# Designing a minibinder against a bacterial DNA-binding protein

The target is a bacterial DNA-binding protein, or possibly one domain of it. The site is a largely helical surface in its C-terminal half.

Target sequence: MTDRFYSVEQVAELLGLHVRTVRTYVRDGKLPAARIGKQYRIAHDDLEAFTGLPITTATATGGTRHAEASCIVEIDSIDRAMADRVTTLLTATATTRGPGGPALRVETSYDPARARLKVIVLGGLADTARLLDYMDGVLTS

Starting binder, 63 residues: SKEARDERRLIIYAPITLIFIPANVDLDFAQEMLEKMKELISNEKMRRIYEKVKKLLEEARAQ

Nothing here has been tested at the bench; all structures and outcomes are model predictions. The starting binder has no reliably placed binding position, and each candidate is built on the best design so far.

## The middle of binder helix 1

Following I16M, the complex shows impaired predicted binding. Methionine is more flexible than isoleucine, but neither version settles on the target, so no contacts explain the loss. I16 stays.

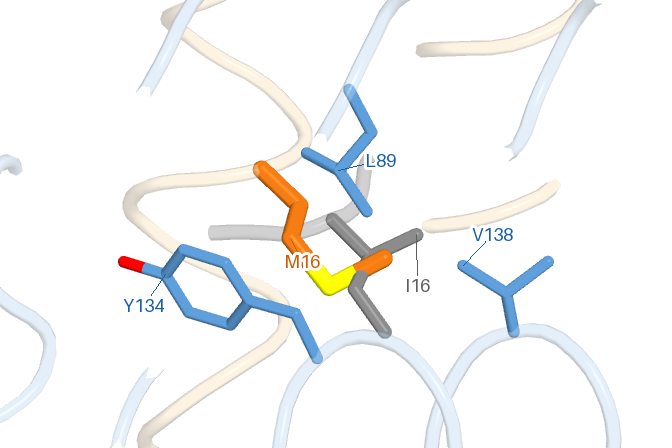
I16M near target L89, Y134 and V138, with the old side chain gray, the new one orange and target residues blue. Each close-up shows one of several predicted models, with close polar atoms joined by dashes; the description keeps to bonds found in a majority of the models.

If P15E is introduced, binding is predicted to improve greatly. The binder now has a defined position, with E15 hydrogen bonding to target Y134 and resting against it. A carboxylate suits the tyrosine's hydroxyl, and removing proline may also steady the helix. This becomes the best design so far.

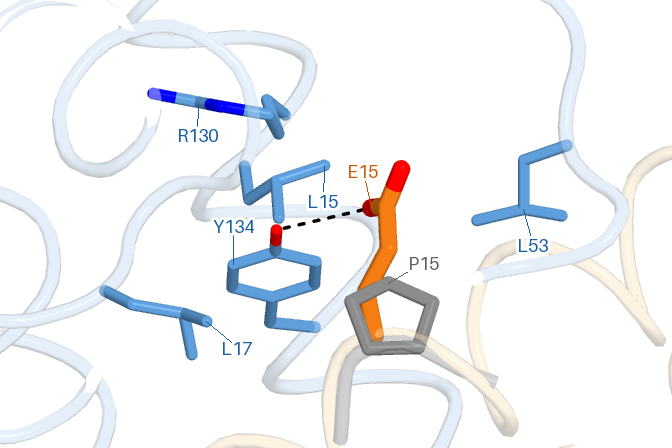
P15E with target L15, L17, L53, R130 and Y134.

The I12L candidate performs worse in the model than the best design so far. Both side chains lie against target D133 and Y134, and binder I19 even gains contact with Y134. Isoleucine's shape may fit better, though the contacts don't show why. I12 is kept.

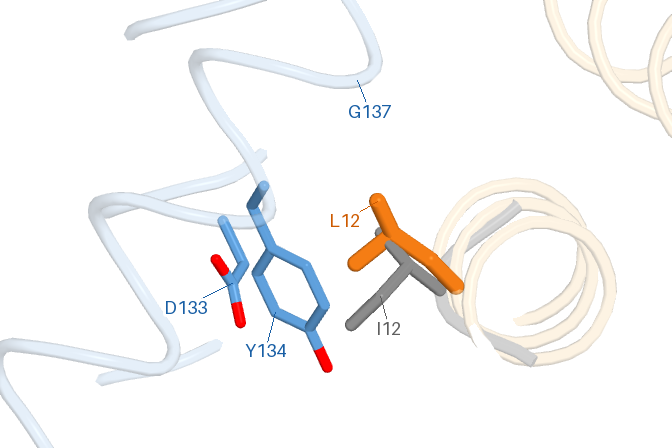
I12L beside target D133, Y134 and G137.

## Binder helices 2 and 3 and their neighbors

There is reason to expect that I49L, in helix 3, makes binding weaker. I49 touches target G52 and L53, whereas leucine holds no lasting contact. The binder also shifts: its I11, I19 and P22 leave target L53, L17 and T21 respectively, while I19 picks up Y134. That wider rearrangement may be the cost, and the mutation is dropped.

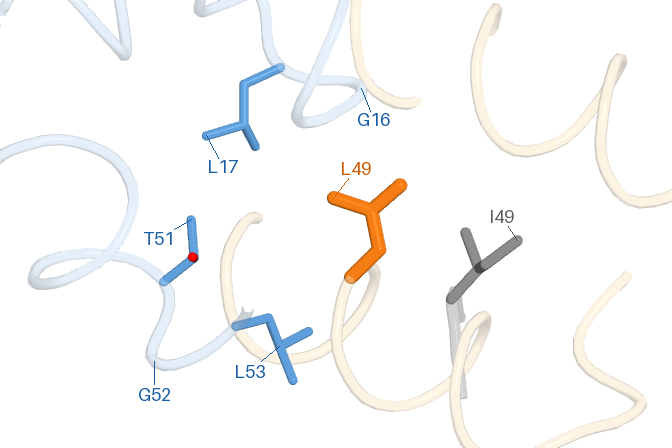
I49L with target G16, L17, T51, G52 and L53.

With E32K in helix 2, predicted binding is impaired. E32 only grazes target R85, while lysine lies against target S141. Elsewhere, binder K52 meets target T51, and binder I19 trades target L17 for Y134. A negative charge plausibly suits the arginine's surroundings better than a positive one, so E32 stays.

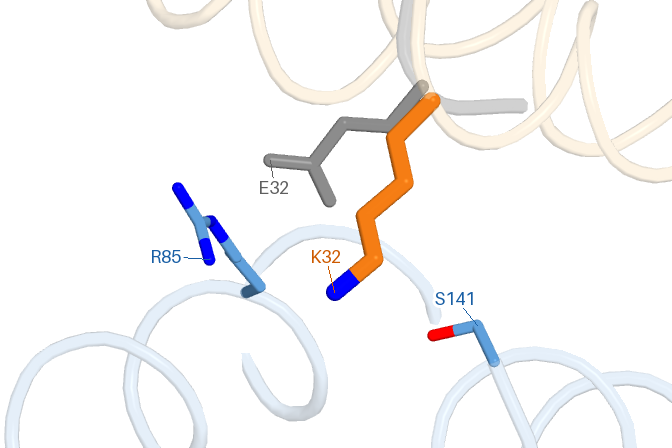
E32K with target R85 and S141.

If I49V goes into helix 3, binding is expected to stay about the same. Valine also gives up target G52 and L53, but without moving the binder. Those contacts therefore look dispensable, and losing them is unlikely to explain the leucine result. I49 is retained.

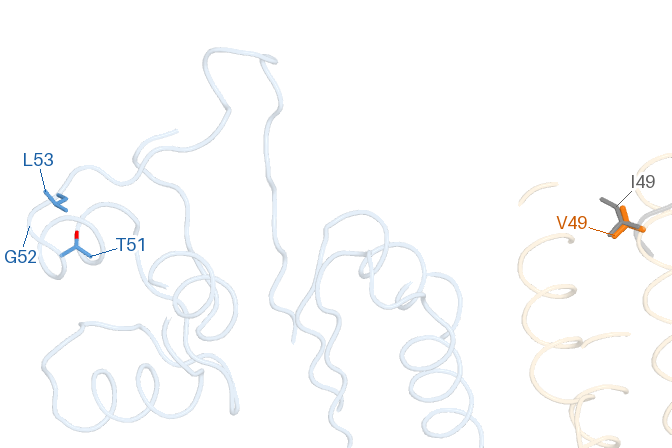
I49V near target T51, G52 and L53.

A candidate combining E15V, F29D and L56R, one in each helix, performs far worse in the model than the best design so far. The binder no longer has a dependable position. Previously, E15 hydrogen bonded to target Y134, F29 lay against target M82, R85 and V138, and L56 against target K30 and F50. Valine cannot make that bond, and the other mutations put charges in place of hydrophobic groups. Any could be responsible, and none is kept.

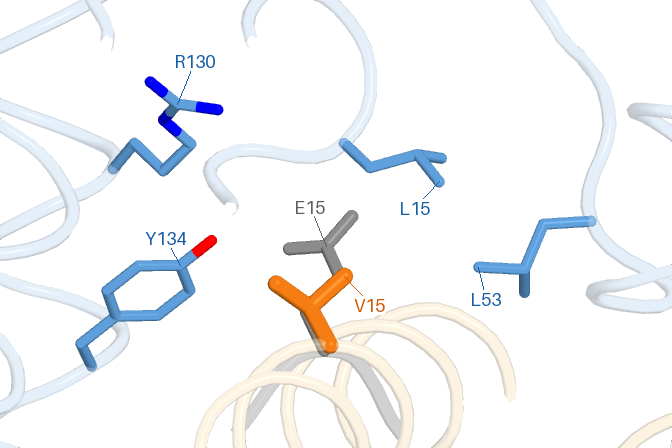
E15V, with the variant overlaid on the earlier design's position, near target L15, L53, R130 and Y134.

## Along binder helix 1 toward the loop

Together, I19L and P22Y in helix 1 and K36S in helix 2 are expected to make binding neither stronger nor weaker. The binder shifts, taking position 19 from target L17 and L89 to A92, T93 and Y134, and position 22 from target T21 and Y25 to T96. The short serine loses lysine's hydrogen bonds to target S141 and the T140 backbone. Binder R9 loses its salt bridge to target D136, while binder Y13 and M33 gain target S141. Gains and losses may cancel, and the set is not adopted.

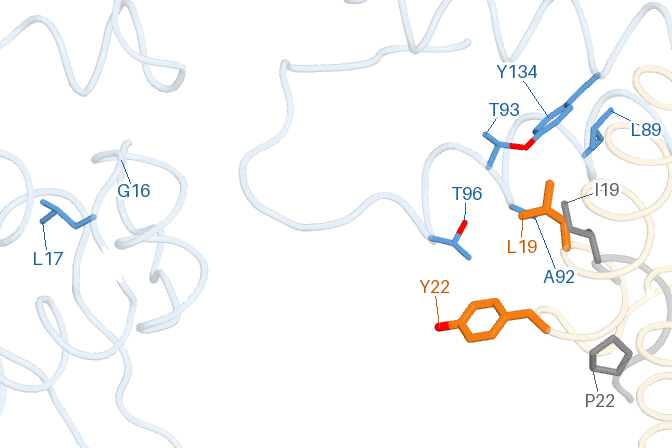
I19L and P22Y with target L17, L89, A92, T93, T96 and Y134.

Following R9H and P22E in helix 1 and V25I in the loop, predicted binding is unchanged. Histidine drops the salt bridge to target D136, and E22 merely brushes target L17 where proline met T21 and Y25. The larger I25 makes fuller contact with target T88 than valine does. Their separate effects are unknown, and none carries forward.

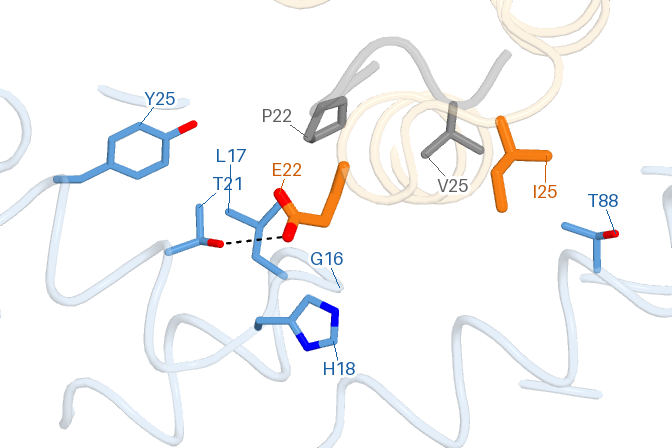
P22E and V25I near target L17, T21, Y25 and T88.

If I12V is introduced into helix 1, binding is predicted to weaken. Valine still touches target D133 and Y134, but with one carbon fewer. Since leucine also does worse, this spot seems to need both isoleucine's size and its branching close to the backbone. I12 stays.

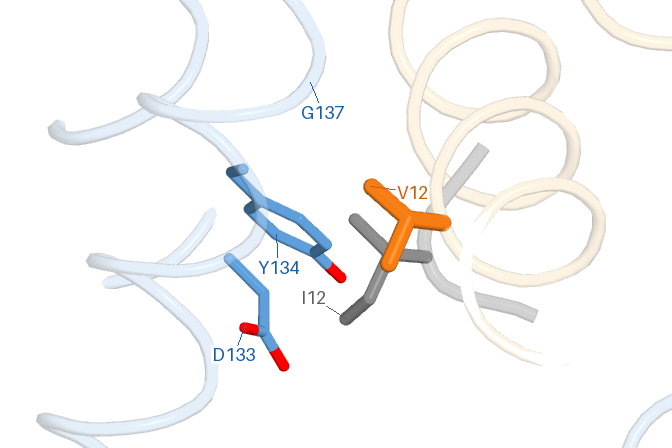
I12V beside target D133, Y134 and G137.

The I19P candidate, also in helix 1, is computed to bind worse than the best design so far. Isoleucine rests on target L17 and L89, while proline only skims L89 and A92. Binder Y13 also loses its hydrogen bond to the target G137 backbone. Thinner packing and a distorted helix are both plausible causes, and the mutation is discarded.

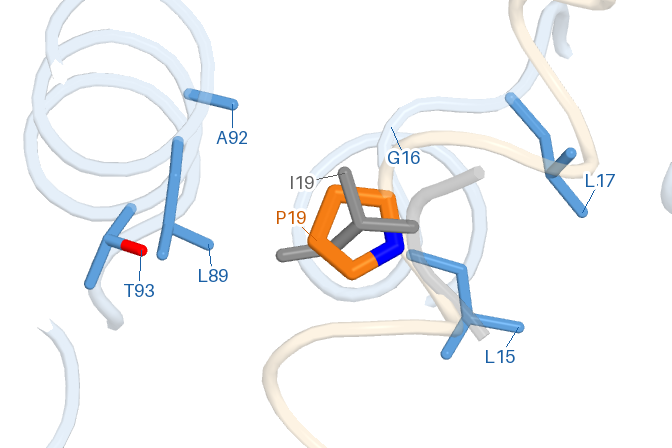
I19P with target L17, L89, A92 and T93.

There is reason to expect that I19D makes binding weaker. Aspartate keeps isoleucine's partners, target L17 and L89, but pressing a charge against leucines probably costs it favorable contact with water. The bond from binder Y13 to target G137 disappears here too. I19 remains.

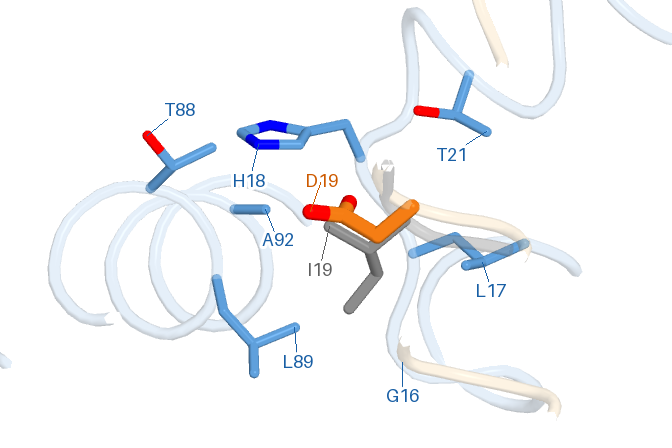
I19D near target L17, T88, L89 and A92.

Following P22K, late in helix 1, the complex shows improved predicted binding. Proline sat on target T21 and Y25, whereas lysine just reaches T96 as the binder shifts. Binder I19 gains target Y134, but the R9 salt bridge to target D136, the I11 contact with target L53 and the Y13 bond to target G137 all go. These contacts don't readily explain the gain. Removing proline may help, although the combinations carrying tyrosine or glutamate here bring no net benefit. This is now the best design so far.

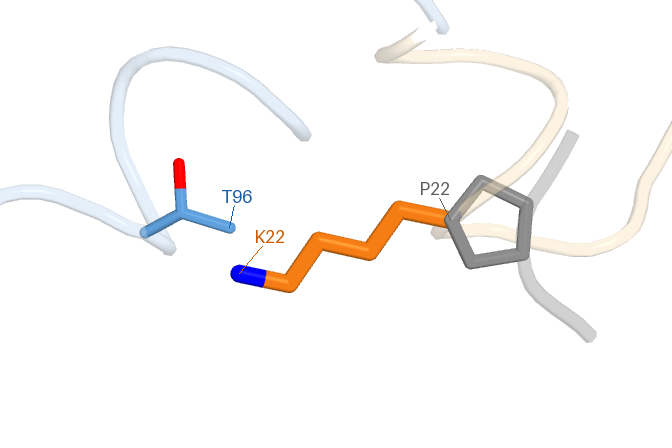
P22K and target T96, with the old binder overlaid on the new position.

If T17I, I19T and F20L are introduced together into helix 1, binding is predicted to improve. Binder position 17 has no stable target contact either way. Position 19 keeps target L89 and swaps Y134 for A92 and T93, while L20 keeps only L89 of phenylalanine's partners, target R85, T88 and L89. Binder K22 now lies against target T96 and hydrogen bonds to its backbone, and binder Y13 gains target S141. Binder I16 loses target V138, and binder D26 its salt bridge to target R85. Smaller side chains may let the helix seat better, but no single mutation can be credited. All three carry forward.

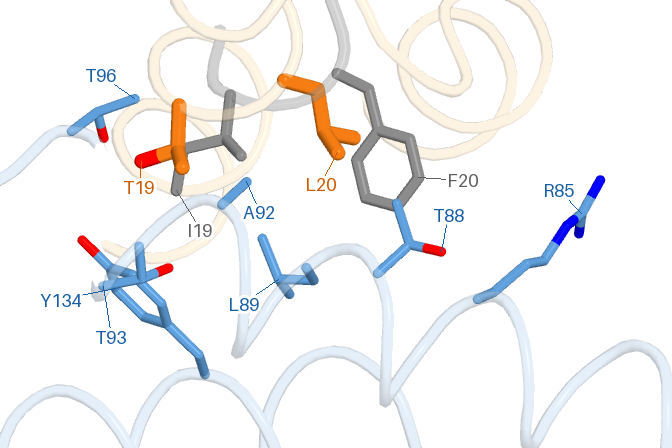
I19T and F20L with target R85, T88, L89, A92, T93, T96 and Y134.

## Binder helix 2 and back to helix 1

The A30G candidate, in helix 2, performs on par with the best design so far in the model. Neither residue makes lasting contact with the target, which may be why losing a methyl group matters little. A30 is kept.

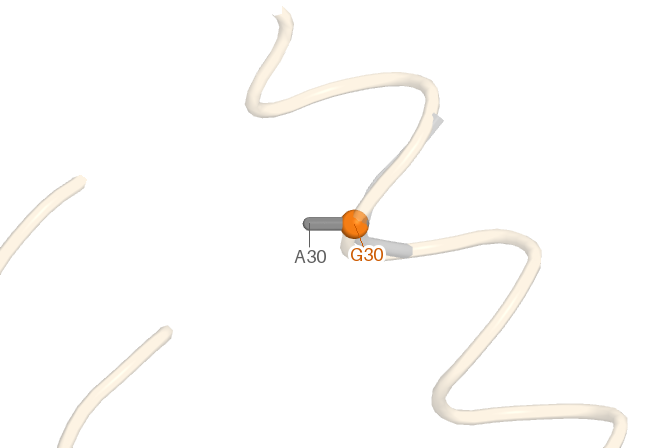
A30G, with no target residue near enough to draw.

I11E, in helix 1, is expected to make binding neither stronger nor weaker. Since the binder shifted with P22K, position 11 has been clear of the target, and glutamate finds no partner either. The charge seems tolerated, but I11 stays.

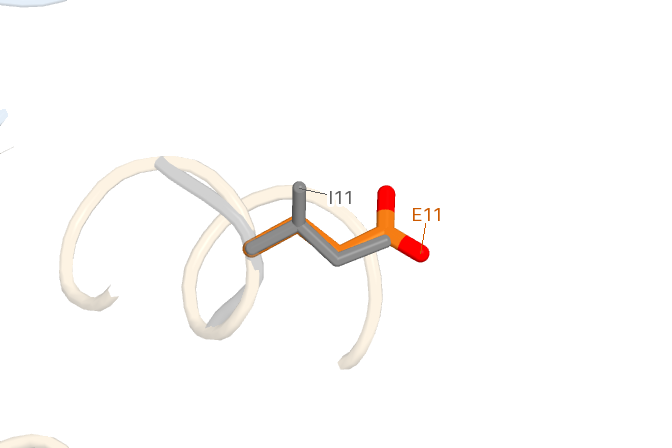
I11E, with no target residue in close range.

Following T19V in helix 1, predicted binding is unchanged. Valine has nearly threonine's shape and touches the same target residues, L89, A92 and T93, although binder A23 loses target A92. The hydroxyl therefore appears unnecessary. T19 is retained.

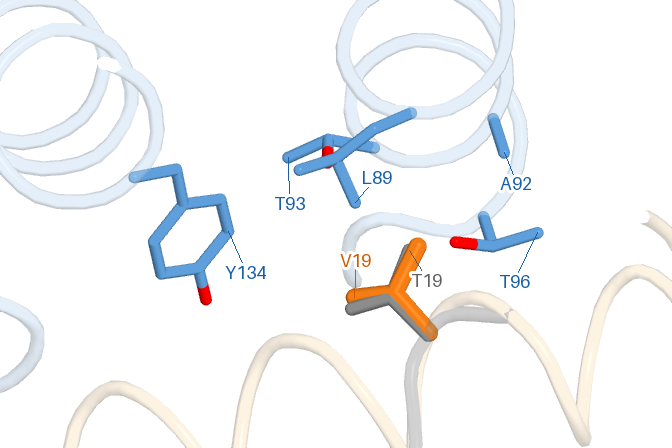
T19V near target L89, A92, T93, T96 and Y134, with the old binder overlaid on the new position.

## What this target wants from a binder

The best design overall carries P15E, T17I, I19T, F20L and P22K. It has a confidently modelled interface and is predicted to bind far better than the start.

Final sequence: SKEARDERRLIIYAEIILTLIKANVDLDFAQEMLEKMKELISNEKMRRIYEKVKKLLEEARAQ

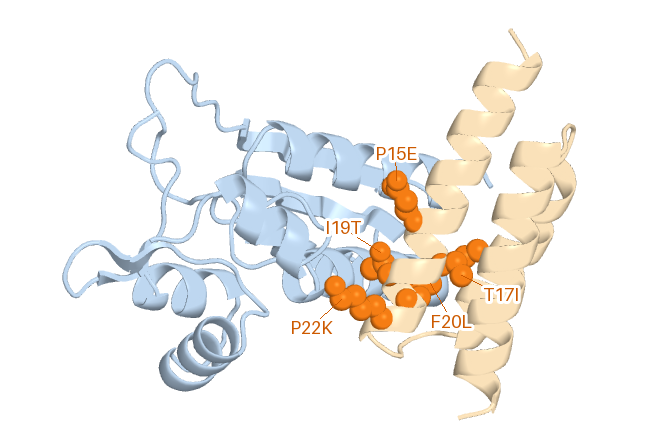
The final complex, with the target pale blue, the binder pale orange and side chains changed from the start as orange spheres.

The predictions favor a binder helix anchored on target Y134. Glutamate at binder position 15 supplies a hydrogen bond, with I12 and I16 packing around the tyrosine and R8 forming a salt bridge to target D133. Position 12 prefers isoleucine to leucine or valine.

Farther along, the predictions favor a compact, uncharged residue such as threonine or valine at binder position 19, against target L89, A92 and T93. Binder L20 joins it on L89, and lysine at 22 reaches the target T96 backbone. In the loop, binder V25 and D26 cover target T88. From helix 2, F29 rests on target R85 and V138, E32 forms a salt bridge with R85, and K36 touches target S141.

Binder positions 11 and 30 look tolerant in the final arrangement. The changes to avoid, by these predictions, are proline at 15, proline or aspartate at 19, lysine at 32, leucine at 49, and removing the side chains of E15, F29 and L56 together in favor of valine, aspartate and arginine.